The target is DUF4397 domain-containing protein, from unclassified Gemmatimonadota.

Target sequence: MKRLLVGTLFAAALTACGQGRAIFNVDAYSFMSGAGRDTIHYTIPPGGGTASTVQQINLPPGFGKSIVDSVRITKGYAYLFNTGGTGSIGFALFFAADSASTYTTPAALNIAATAVNGVQGPDSVAITGDLSSTVNSLFTQQTLWIRIAATGTNGGVTPVTGKGVLKALVIRVVVEDRIF
Starting binder: DDSLARVEINVYDRDLPDDSGGPRLIININLEVPRSEADAIVERIVSFFSSDPKLKVKVKELPPLN

A model of the two together, with the target as the first chain:
Amino acid sequence: MKRLLVGTLFAAALTACGQGRAIFNVDAYSFMSGAGRDTIHYTIPPGGGTASTVQQINLPPGFGKSIVDSVRITKGYAYLFNTGGTGSIGFALFFAADSASTYTTPAALNIAATAVNGVQGPDSVAITGDLSSTVNSLFTQQTLWIRIAATGTNGGVTPVTGKGVLKALVIRVVVEDRIF
Amino acid sequence: DDSLARVEINVYDRDLPDDSGGPRLIININLEVPRSEADAIVERIVSFFSSDPKLKVKVKELPPLN
């Protein structure tokens, strides 16, 4: 079941002719919380590190001529709950046409690091930003890959551990049909 | 004849009640498309979402701006 709101949105918009435009406002938090996907756990070893999770998103077969003008996270935040260790936790999002390419493409969004010390939280982490610069080429394909990278610093001997809990995520997608 | 139609499509999830106990709005779509194509575009969008029985789709044509 779909599942992936992004794929659903773009399939629906593919037949606009010429000057058409569509604006999608998607409450992704409600979809994810209902599916139990609102929580991510982290463990950063002494000396720091980067951990990643890579997910595939299947897009429905597209028309190929629709243009994604912008993708913006207009309202988004998560709570971090650190359970141990002292350091910092930052995140980045990467998008690509295949899993391996998510490791070579520039980040689409960087989320500022949060300083953490022992049992600490909630710390509010903003998840807003403009993802538009690379989205068009990816959305002409049936498959999109997302890598979420957590990068932490840890100058101590205790792993930096905790979780992030998504609280809001509203995505605005603007598309147009380029049939001129 | 080349005028734009403005159409709002709202998609609700029956399994996710909102704060008042009704179905939660999960997707809001605002279309500005040529009037000659609006019915076909709306029909495709409604058909796509209506294929999932937990979703409820409402369509409203909006008045022109200004």

Every structure and binding effect described here is a computer prediction, not something measured in a lab.

The first step is a single swap, I29R. I29 sits in the binder's second strand, where its greasy side chain rests against the target's F24. In the model this swap is expected to hurt badly, and the starting design stays the running best. With R29 in place, the prediction no longer settles on a trustworthy placement of the binder, so there are no new contacts to interpret. The likely reason is that a long, charged side chain is a poor replacement for an oily one facing an aromatic ring.

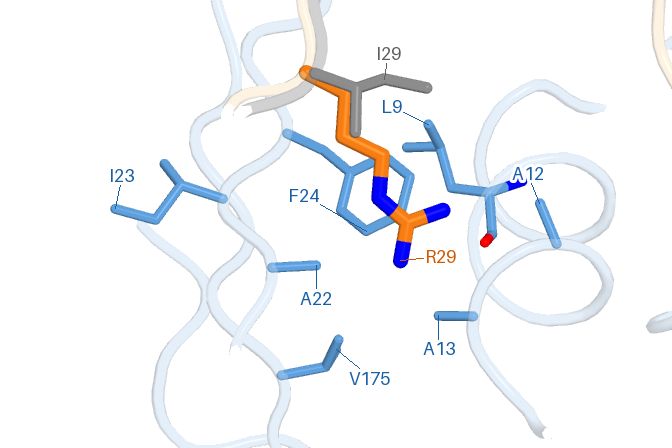
I29R, with the old side chain in gray, the new one in orange and target residues in blue, including A22, I23 and F24; the variant is laid onto the earlier design's pose. In every panel, a dashed line is a polar contact in that particular model; the text goes by what most predictions agree on, which may be fewer bonds.

Next comes L16A, in a loop of the binder. L16 lies against the target's S30, and the swap trims it to a much smaller side chain. Predicted affinity is about the same, so the swap isn't carried forward. A16 makes no lasting contact with the target. Since losing the L16 contact costs next to nothing in the model, that contact probably contributes little; S30 is a small, polar partner for a leucine.

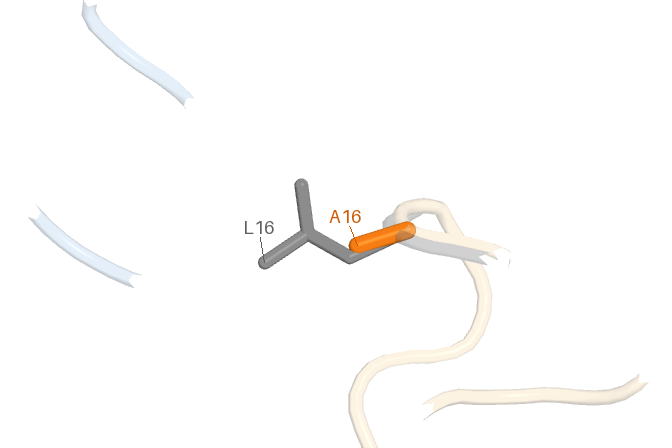
L16A, with the old binder laid onto the new pose; no target residue is close enough to be drawn.

The third step makes two swaps in the second strand, N28D and V33D. N28 pairs with the target's N25 twice over, through a backbone hydrogen bond and a side-chain one, while V33 only brushes G20 and R21. The pair is much less likely to bind, by the model, and the running best is unchanged. Again the binder's placement becomes unreliable, so neither D28 nor D33 has contacts worth reading. Two new negative charges in one strand may be too much for this edge, but the step can't say which one does the damage.

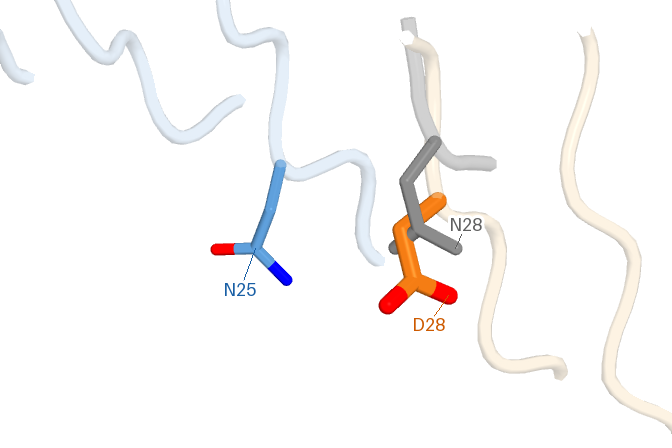
N28D, shown beside the target's N25.

Now L4R and L55Y, on the first and third strands. Neither leucine has a dependable contact with the target beforehand. Together they rank better, and both are carried into the new running best. The side chain of R4 now hydrogen-bonds to the backbone of the target's Q19, and Y55 lightly touches the target's F31. A plausible reading is that two idle oily residues become ones that can offer polar or aromatic contacts. Because they arrive together, the credit can't be divided.

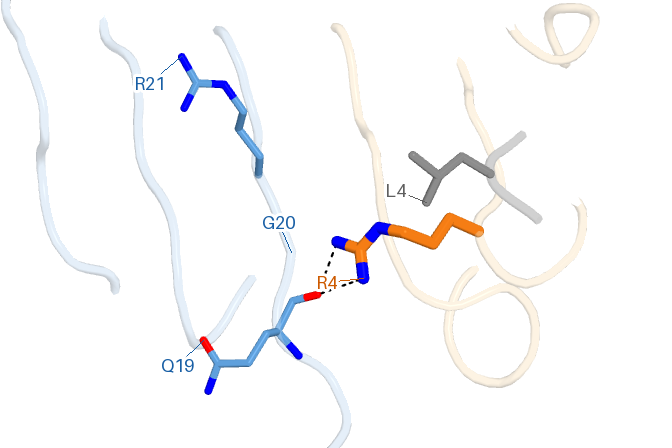
L4R, with the target's Q19, G20 and R21.

The next step pairs R24E with E32V, both in the second strand. R24 sits loosely near the target's D27 and Y29, and E32 pairs with the target's R21 through its backbone. The double swap is expected to reduce affinity, so the running best keeps R24 and E32. V32 retains the backbone bond to R21, but E24 now places a negative charge close to the negative D27. That repulsion is a reasonable suspect, though the loss of E32's charge can't be ruled out from this pair.

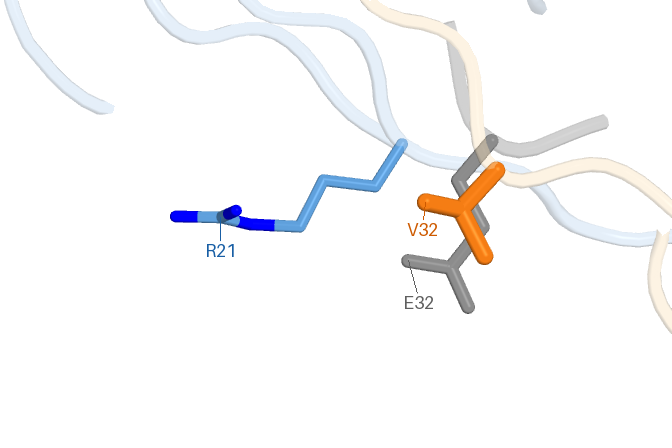
E32V, with the target's R21.

I29 comes up again, this time as I29Q together with P34S. I29 still rests on the target's F24, and P34, near the end of the same strand, sits against the target's G18. The outcome is a large predicted loss, and neither swap is kept. The model can't place this variant with confidence, so Q29 and S34 have no reliable contacts. Q29 carries no charge, yet it is still polar where an oily side chain was, which may be part of the trouble. What P34S adds is unknown.

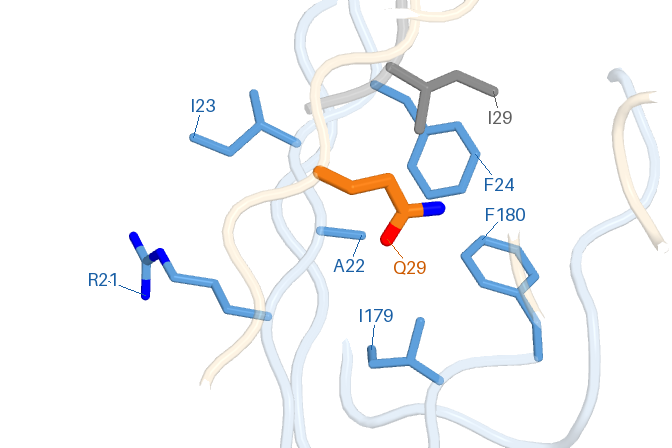
I29Q, laid onto the earlier design's pose, with nearby target residues including A22, I23, F24 and F180.

Two gentle swaps follow: I26V and V33I, which exchange one branched oily side chain for another. I26 bonds backbone to backbone with the target's D27 and also touches S30 and F31, while V33 now lies against I179. The model sees no real difference, and the running best stands as it was. V26 keeps all three of I26's partners, and I33 still meets I179. With size and greasiness so nearly matched, a flat result is unsurprising.

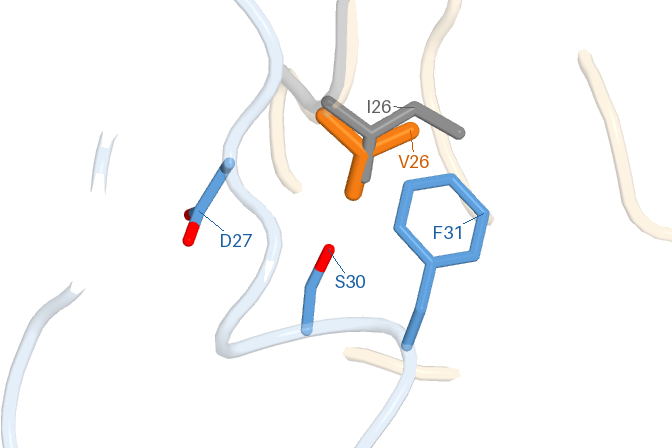
I26V, with the target's D27, S30 and F31.

What about E32 on its own? E32D keeps the negative charge but shortens the side chain by one carbon. E32's listed contact is a backbone bond to the target's R21. Predicted affinity barely moves, so E32 remains. D32 makes the same backbone bond. The contact doesn't rely on the side chain, and the charge is preserved, so the shorter acid appears to be tolerated.

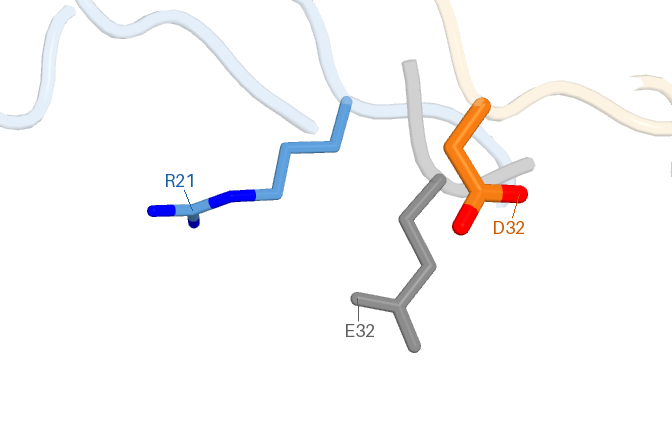
E32D, with the target's R21.

P34 returns as P34N. In the running best, this proline sits against the target's G18. Here the swap is expected to help, and N34 joins L4R and L55Y in the new running best. N34's side chain hydrogen-bonds to the backbone of G18, its backbone pairs with Q19, and it also touches Q19. Proline has no backbone NH to give, whereas asparagine has one plus a polar side chain, which probably suits this polar stretch of the target. The surroundings shift too: V33, E37 and I41 all now reach Q19, while R4 loses its bond to Q19's backbone and V33 leaves I179.

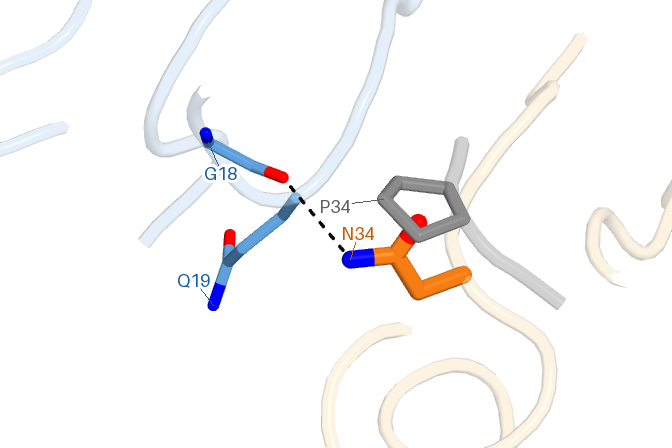
P34N, with the target's G18 and Q19.

On the binder's first helix, the next swap is E37D. E37 both hydrogen-bonds to the target's Q19 and lies against it. This variant ranks worse, and E37 stays. D37 still touches Q19 but no longer bonds to it, most simply because the shorter acid doesn't reach as well. There are losses further off as well: I27 from F31, I41 from F180 and F48 from N58. The damage is therefore not confined to one bond.

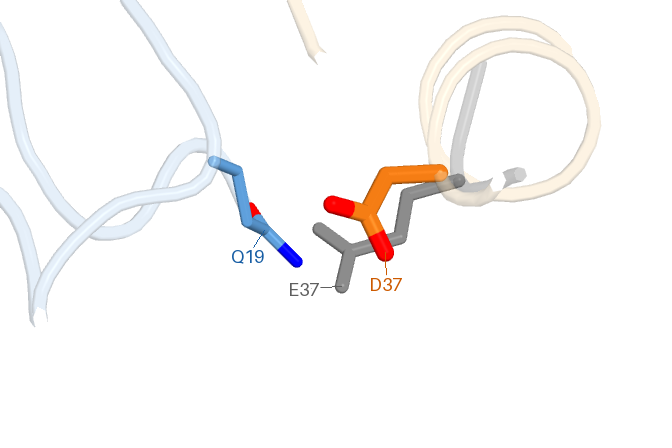
E37D, with the target's Q19.

Further along the same helix, F48Y adds a single hydroxyl to an aromatic ring. F48 nestles among the target's N58, L59, P60 and P61. By the model, the tyrosine version is less likely to bind, so F48 is retained. Y48 keeps only P61 of those four partners, and I27 also lets go of F31. The added polar group may sit poorly in a pocket lined largely by prolines and a leucine.

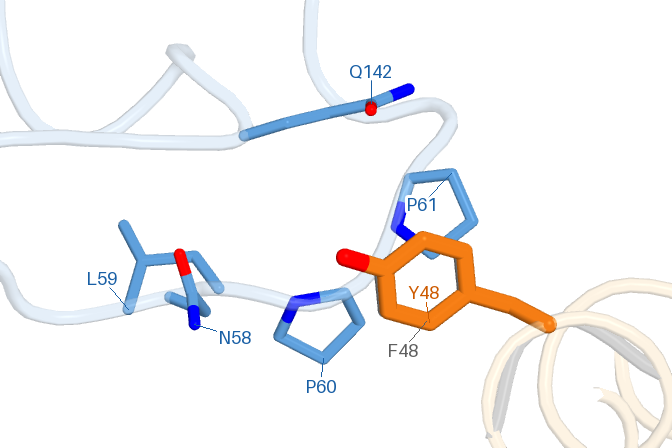
F48Y, with the old binder laid onto the new pose and the target's N58, L59, P60, P61 and Q142.

The next step combines N30L in the second strand with I41L in the helix. N30 forms a backbone bond with the target's I23, and I41 touches Q19, I179 and F180. Predicted affinity is lower, and both original residues remain. L30 keeps its backbone bond, but L41 holds on to I179 alone. R44 gains a bond to F180's backbone and F48 gains contact with F180, while I27, L31 and N34 each lose a contact. Leucine has the same size as isoleucine but a different branching, which may be why L41 fits less well; the pair alone can't settle it.

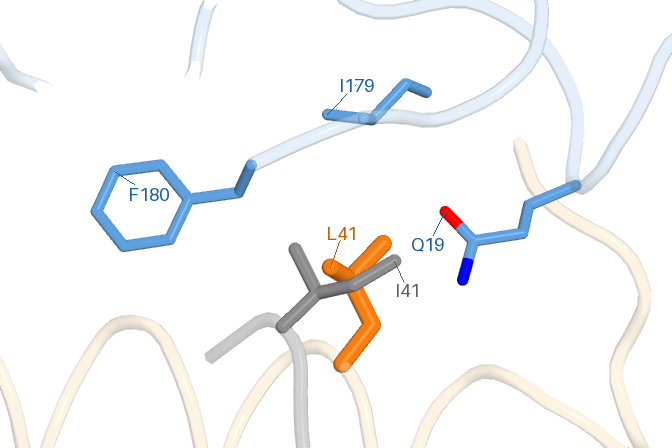
I41L from the double swap, with the target's Q19, I179 and F180.

I41L is then tried by itself, against the same running best and the same three partners of I41. The predicted drop is large, so I41 stays put. L41 again touches only I179. This time N34 loses both its hydrogen bonds, to G18 and Q19, and V33 loses Q19. The single swap confirms that leucine is disfavored here in the model, probably through shape, as greasiness is hardly altered. Why it fares worse alone than alongside N30L is not something the contacts explain.

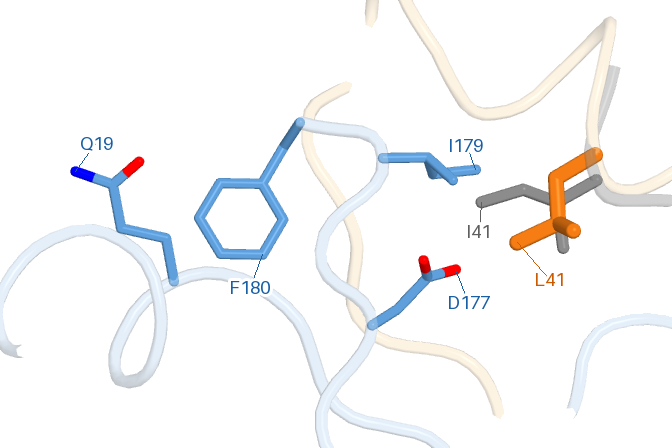
I41L alone, with the target's Q19, D177, I179 and F180.

N28Q lengthens a side chain that bonds to the target's N25, in addition to the backbone pairing there. It is expected to hurt, and N28 is kept. Q28 preserves the backbone bond but not the side-chain one. The amide is the same, so the extra length is the likely problem. R44 picks up a bond to F180's backbone, while I41 loses F180 and F48 loses N58 and L59.

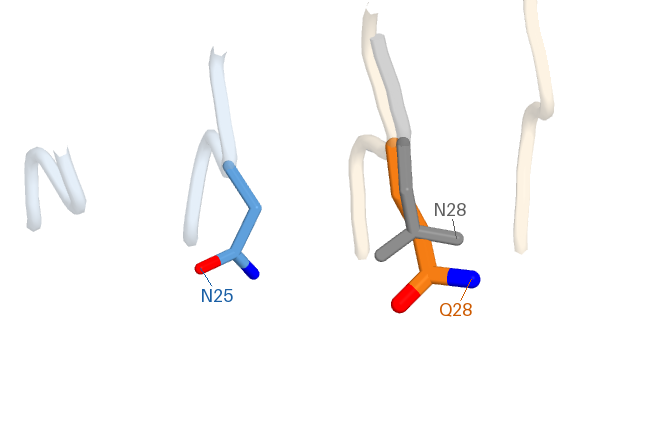
N28Q, with the target's N25.

I29 is revisited with I29F, which stays oily but becomes bulkier and aromatic. I29 still rests against F24 at this point. The model ranks the swap worse, and I29 holds its place. That is curious, because F29 keeps F24 and adds P60 and F63. The contacts don't account for the decline; one guess is that the larger ring is awkward to accommodate.

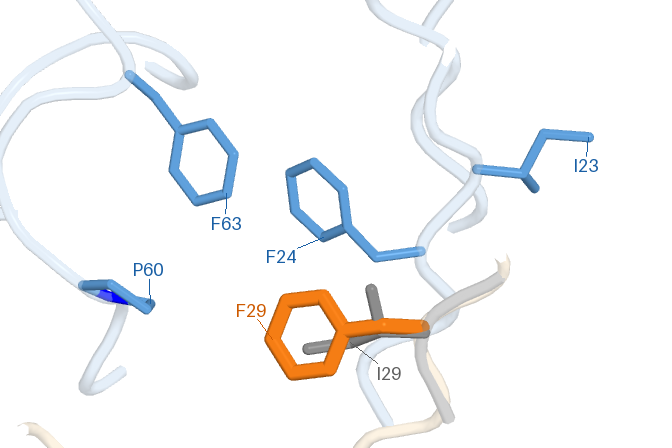
I29F, with the target's I23, F24, P60 and F63.

Two positions along the strand, L31F makes a similar exchange. L31 lies against the target's A22. Predicted affinity again falls, and L31 remains. F31 of the binder keeps A22 and adds F180, and R24 forms a salt bridge with D27, touches Y29 and bonds to K167's backbone. In return, R24 gives up its bond to S30, and both I26 and I27 lose the target's F31. The bulkier ring may push the strand off its preferred seat, so the new contacts don't pay for the old.

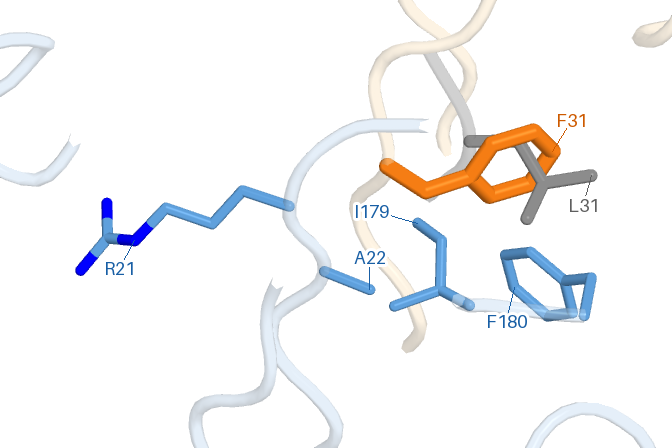
L31F, with the target's R21, A22, I179 and F180.

That was the last step. The overall best design is the start plus L4R, L55Y and P34N, and it is predicted to bind far better than the start, with a confidently modelled interface.

Final binder: DDSRARVEINVYDRDLPDDSGGPRLIININLEVNRSEADAIVERIVSFFSSDPKYKVKVKELPPLN

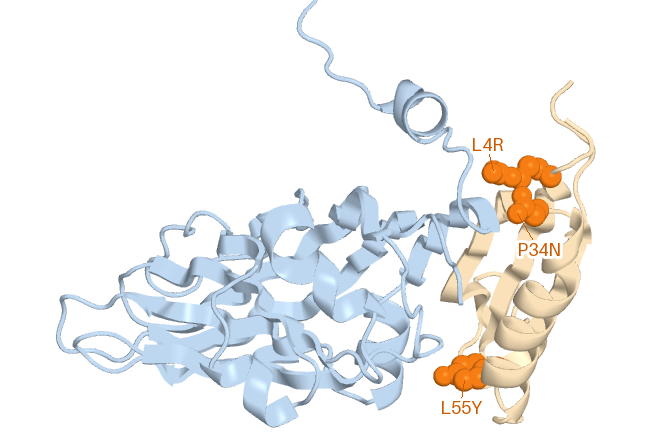
The whole final complex, with the target in pale blue, the binder in pale orange and the side chains that differ from the start as orange spheres.

So what does this target want, as far as the predictions go? Above all, a strand that pairs with its 19 to 27 stretch. The binder's second strand does this through backbone bonds from positions 26, 28, 30, 32 and 34. Position 28 favors asparagine, whose side chain also bonds to N25; glutamine does worse. Position 34 favors asparagine over proline.

Between those, the strand needs oily side chains of the right size. At 29, isoleucine beats arginine and phenylalanine, and glutamine failed in company with P34S. At 31, leucine beats phenylalanine. Positions 26 and 33 seem relaxed about valine versus isoleucine.

The helix supplies the other half: E37 for Q19, I41 for Q19, I179 and F180, and F48 for the N58 to P61 loop. Even close relatives (aspartate, leucine and tyrosine) are predicted to be worse there.

Arginine at 4 and tyrosine at 55 helped as a pair. Y55 bonds to N58 in the final model, while R4 no longer shows a contact, so its share is uncertain. Avoid charge at 29, and be wary of acids at 24, near D27, and at 28 or 33, though those acids were only tested in pairs. Positions 16 and 32 look forgiving of L16A and E32D, which leaves some room there for other design needs.